# Mutations in a minibinder against a TtsA-like protein

The target is the TtsA-like Glycoside hydrolase family 108 domain-containing protein.

Target sequence: MKENFDKALELLLKHEGGYVNHPSDPGGITNLGVTKKVYEDWVGHEVTEEDMKKLTPEDVAPIYLENYWEKARCDFLPSGIDYIVFDWAVNSGVSRSSKGLQKCCGAEPDGIIGPKTLALLEGQNKRYMVEKFKEIRQDFYKSLDTFDTFGNGWTSRNNEVTEVALEMVDD

Starting binder sequence: SEHARLVAEVTAAVERQPRRRGLSLSQLPEYAEAFAKLPVRQLRRWAALFRRVEREDLDIRDYLDH

All structures and changes in binding described here are computed, not measured.

1. The first variant applies Y31F/Q42F to the starting binder, the initial working design. Binder Y31, in helix 2, rests against target K116, and Q42, in helix 3, hydrogen-bonds to the backbone of target F76. The pair comes out behind in the prediction and is dropped. F31 touches target P115 and K116, F42 touches M1 and F76, and binder R45 gains a hydrogen bond to the target D75 backbone. Losing the hydrogen bond at 42 may outweigh these gains, although neither mutation is tested alone.

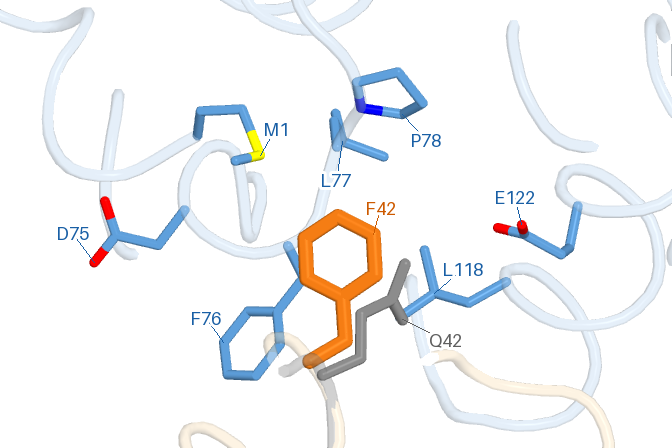
Q42F near target M1, F76, L118 and E122, with the old side chain gray, the new one orange and target residues blue. The close-ups each come from a single predicted structure, whose polar contacts are dashed; some don't hold up in repeat predictions, and the text doesn't count them.

2. F35G removes a helix 2 ring that lies against target P115. Predicted affinity falls sharply, and F35 stays. The binder can no longer be placed reliably; glycine probably both leaves a hydrophobic gap and loosens the helix.

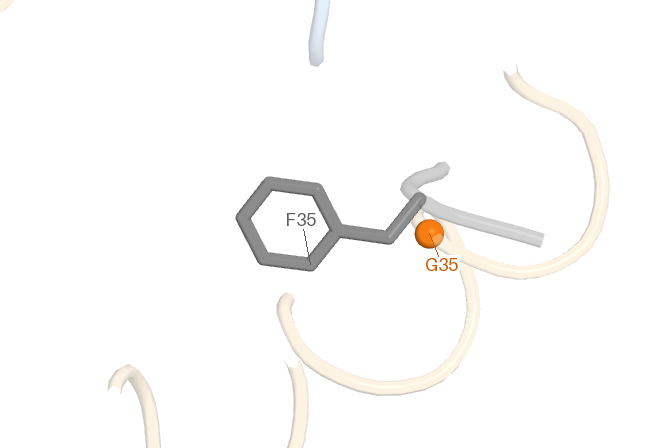
F35G, with the previous binder superimposed on the new pose.

3. D65Q alters the binder's C-terminal loop, where D65 contacts target I112, G114 and K116 and hydrogen-bonds to the backbones of G114, K116 and T117 and to the T117 side chain. The modelled interaction gets much weaker, so D65 is retained. No dependable pose emerges. A short carboxylate suits the exposed backbone amides at the start of a target helix, and the longer, neutral glutamine likely cannot cap them as well.

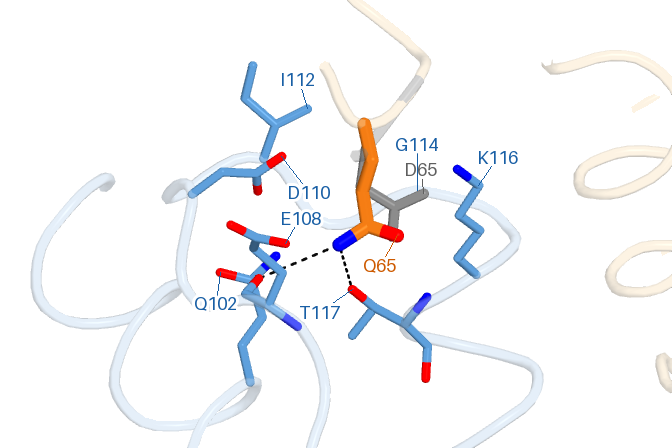
D65Q with target D110, I112, G114, K116 and T117.

4. L64F enlarges a binder loop residue that touches target P115. This variant is predicted to bind far more weakly and is discarded. Its position on the target is uncertain, but the rigid ring may not fit the space that leucine fills.

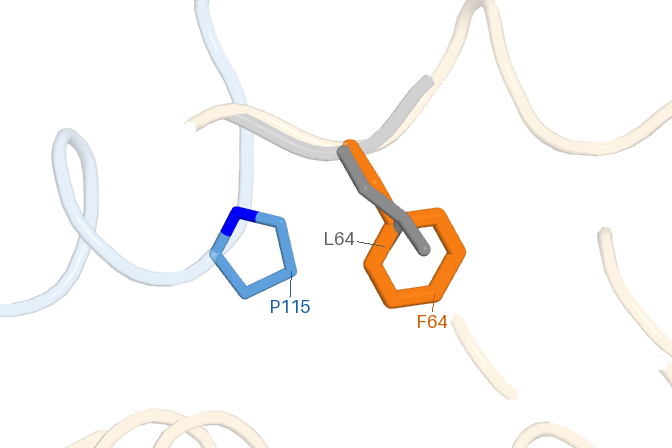
L64F beside target P115.

5. H66Y replaces the binder's last residue, which leans on target D110 and hydrogen-bonds through its own backbone to D110 and K116. The mutation is expected to hurt and is not kept. The backbone bonds persist, and binder E30 gains a salt bridge to target K116, but the packing against D110 disappears, which may account for the decline.

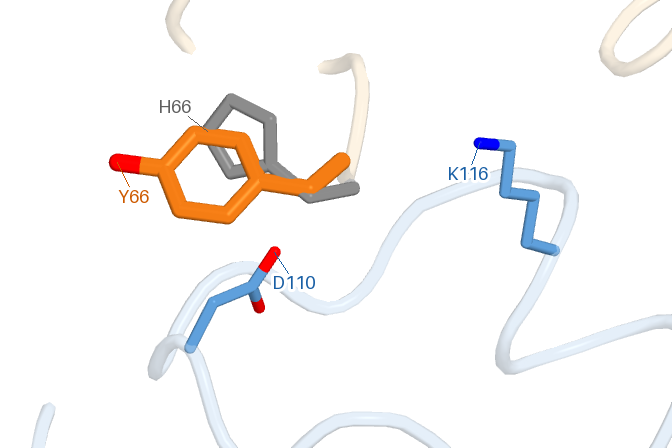
H66Y with target D110 and K116.

6. D62S/Y63Q changes two binder loop residues that meet target R73, D62 through a backbone hydrogen bond and Y63 through packing. The variant comes out far behind in the prediction, leaving the working design unchanged. Its contacts cannot be assigned with confidence. Loss of an aromatic face beside the arginine is one plausible cause, and loss of a nearby negative charge is another.

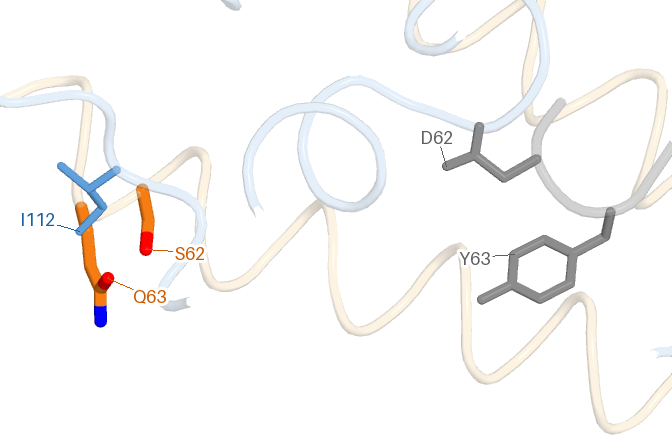
D62S/Y63Q with target I112, the previous binder superimposed on the new pose.

7. D62H/Y63V puts histidine and a branched hydrophobic residue at the same two positions beside target R73. Predicted affinity falls steeply, and the pair is rejected. Again no trustworthy pose results. Hydrophobicity at 63 may not be enough, though the mutation at 62 could equally be responsible.

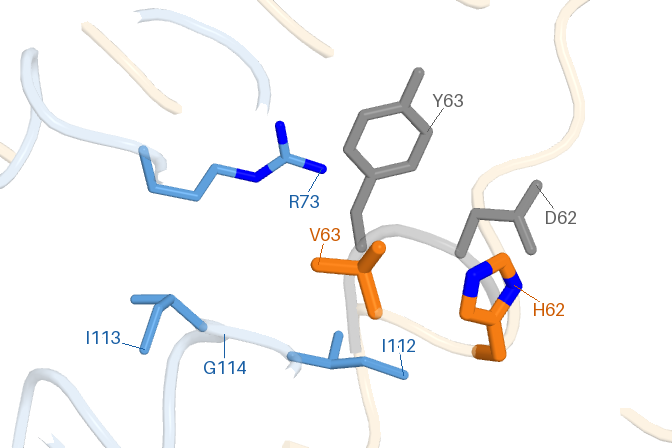
D62H/Y63V with target R73, I112, I113 and G114.

8. Q27W/Y63E replaces binder Q27, a helix 2 residue hydrogen-bonded to target K116, along with the tyrosine against target R73. The modelled interaction becomes far weaker, and neither mutation is kept. The binding geometry is unresolved. All three variants lacking Y63 fare similarly, suggesting that its ring matters, but each carries a second mutation.

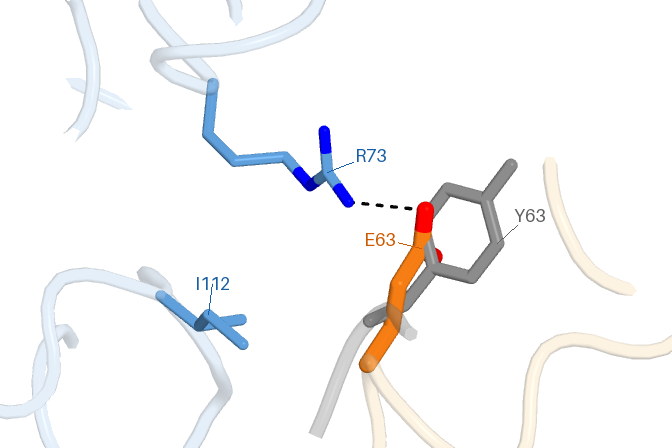
Y63E with target R73 and I112.

9. L49S puts a small polar residue in binder helix 3, where leucine contacts target F76. It is expected to hurt considerably, so L49 remains. With no reliable pose to inspect, a reasonable inference is that leucine helps cover F76 or supports the binder's own core.

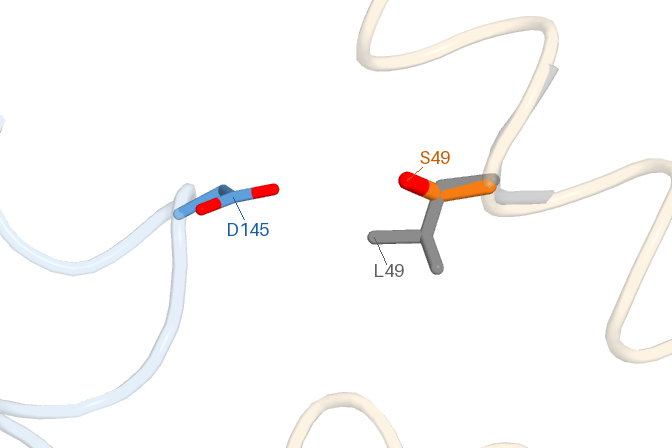
L49S with target D145, the previous binder superimposed on the new pose.

10. D65F substitutes an aromatic ring for the aspartate that hydrogen-bonds to target G114, K116 and T117. The binder is predicted to bind much more weakly, and the mutation is dropped. Its placement is uncertain. The phenylalanine side chain cannot make those bonds, and together with D65Q this points to a need for a compact, charged acceptor.

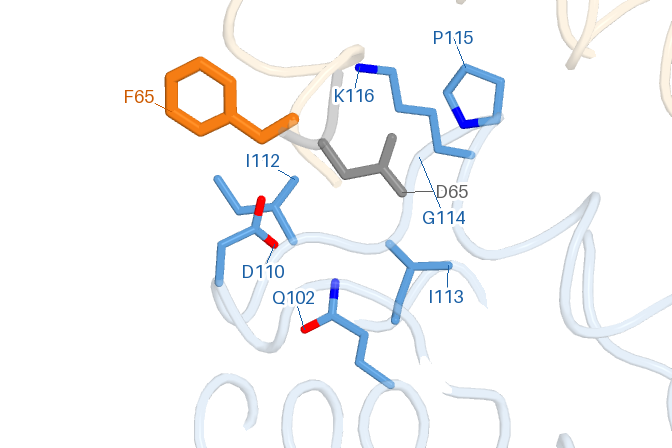
D65F with target D110, I112, G114, P115 and K116.

11. K37R exchanges basic residues at a helix 2 position touching target A119. Predicted affinity is essentially unchanged, and the working design keeps lysine. Arginine makes the same contact, so either long side chain appears adequate.

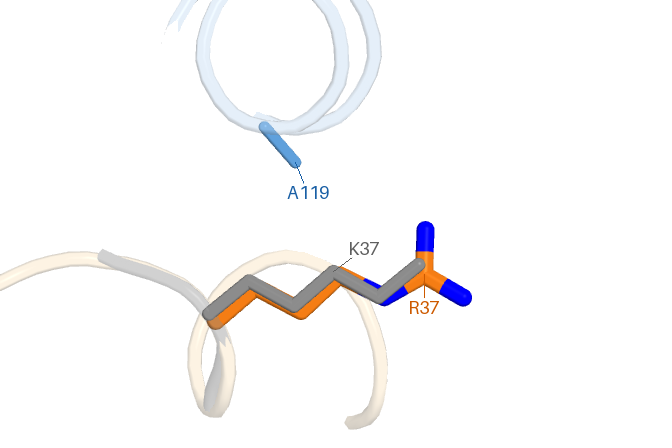
K37R beside target A119.

12. Q42N shortens the binder amide that hydrogen-bonds to the target F76 backbone. The modelled interaction gets stronger, and this variant becomes the working design. N42 preserves the bond and also packs against F76. Elsewhere, binder E30 forms a salt bridge with target K116, binder Q27 loses its bond to that lysine, and binder Y31 reaches target P115. The shorter amide may let the surfaces settle closer while keeping the bond that phenylalanine gave up.

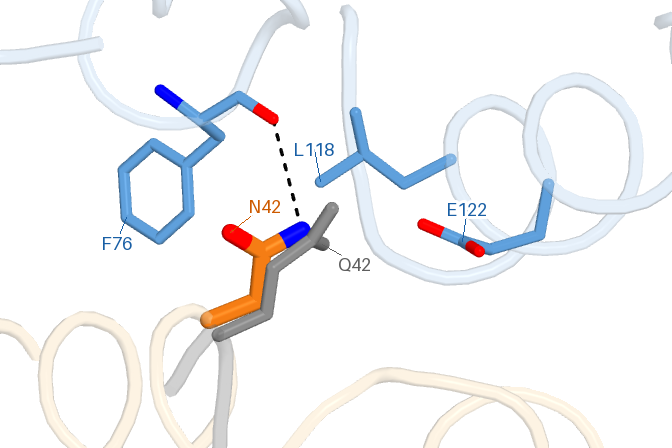
Q42N with target F76, L118 and E122.

13. T11N/R61S alters binder T11, in helix 1 with no consistent target contact, and R61, a loop residue that only grazes target I112. Predicted affinity rises, and both mutations are carried forward. N11 likewise lacks a steady partner and S61 still just brushes I112, so the contacts neither explain the gain nor show which mutation supplies it.

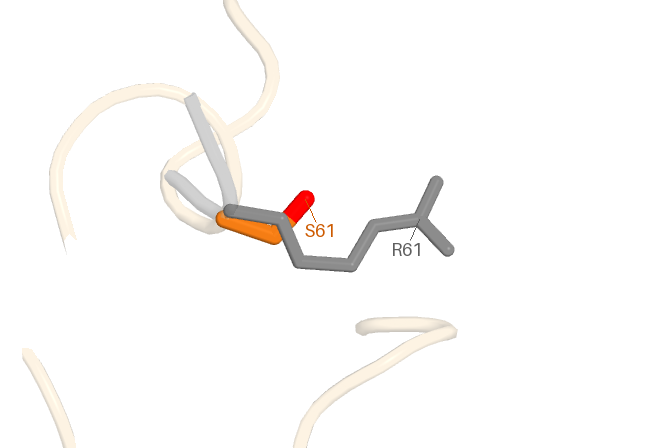
The R61S site on the binder.

14. R41M/R45E removes two positive charges from binder helix 3. R41 touches target M1. R45 lies against target K2, D75 and F76, close to the like charge of K2, and forms a salt bridge with E3 and a hydrogen bond to the D75 backbone. The variant is predicted to bind more weakly, and both arginines stay. M41 still touches M1, but E45 keeps only the F76 contact and brings its negative charge near D75. The charge reversal is the likelier cause, although it is not isolated.

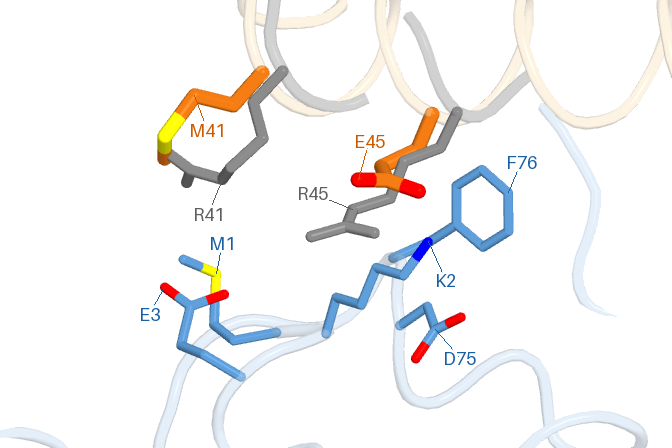
R41M/R45E with target M1, K2, E3, D75 and F76.

15. W46F shrinks the helix 3 aromatic that sits against target F76, G114, P115 and L118. It comes out about level in the prediction, and tryptophan is retained. Phenylalanine reaches the same residues, while binder R45 loses its contact with target K2. A single ring seems sufficient for this hydrophobic patch.

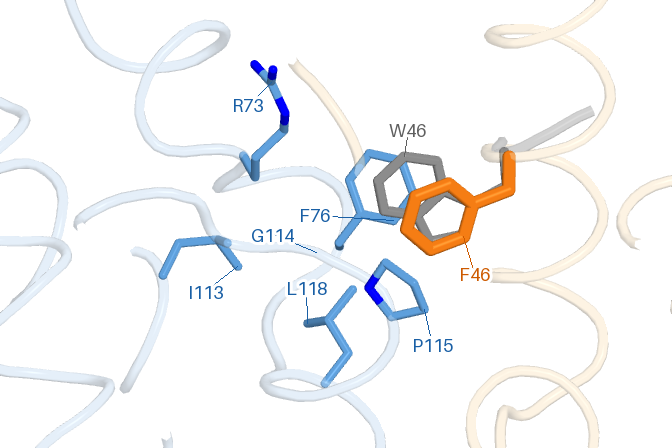
W46F with target F76, G114, P115 and L118.

16. P18F replaces a proline in binder helix 1 that has no persistent contact with the target. The variant is predicted to bind more tightly and becomes the working design. F18 makes no steady contact either, so the interface offers no explanation; removing proline may stabilize the helix.

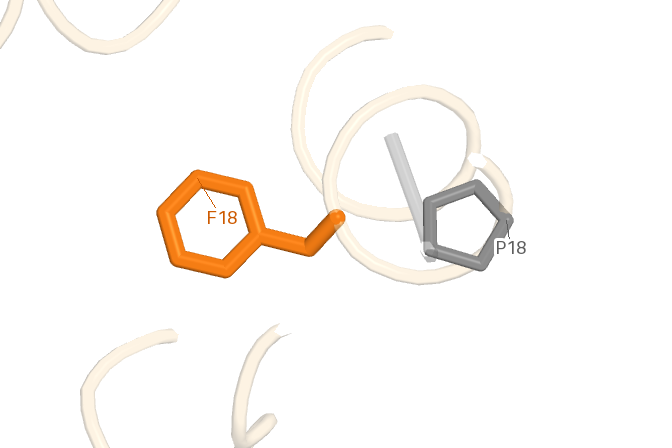
The P18F site on the binder.

The best design overall carries T11N/P18F/Q42N/R61S. It comes out far ahead of the starting binder in the prediction, and its interface is modelled with confidence.

Final binder sequence: SEHARLVAEVNAAVERQFRRRGLSLSQLPEYAEAFAKLPVRNLRRWAALFRRVEREDLDISDYLDH

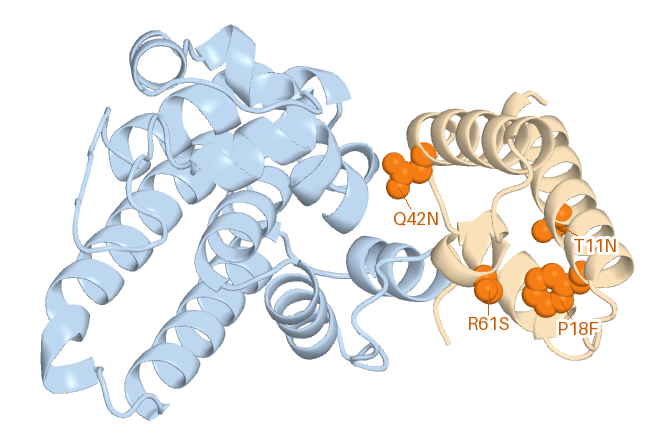
The final complex, with the target pale blue, the binder pale orange and side chains that differ from the start as orange spheres.

Against this target, the predictions favor hydrophobic cover over target F76, P115 and L118, edged by well-placed polar groups. On the binder, that means phenylalanine at 35, leucine at 64 and either tryptophan or phenylalanine at 46. Leucine is also favored over serine at 49, although it is not among the final contacts. The preferred polar residues are aspartate at 65 for the target backbone around G114 to T117, a short amide at 42 for the F76 backbone, and probably arginine at 45 for E3 and D75. Binder D62 and Y63 are best kept together beside target R73, and H66 beside target D110, while 37 accepts lysine or arginine.

The predictions disfavor stripping side-chain bulk from 35 or 49, enlarging 64 or replacing D65 and, less certainly, placing an acid at 45 or a ring at 42. They also favor some mutations with little or no target contact, namely P18F and the pair T11N/R61S.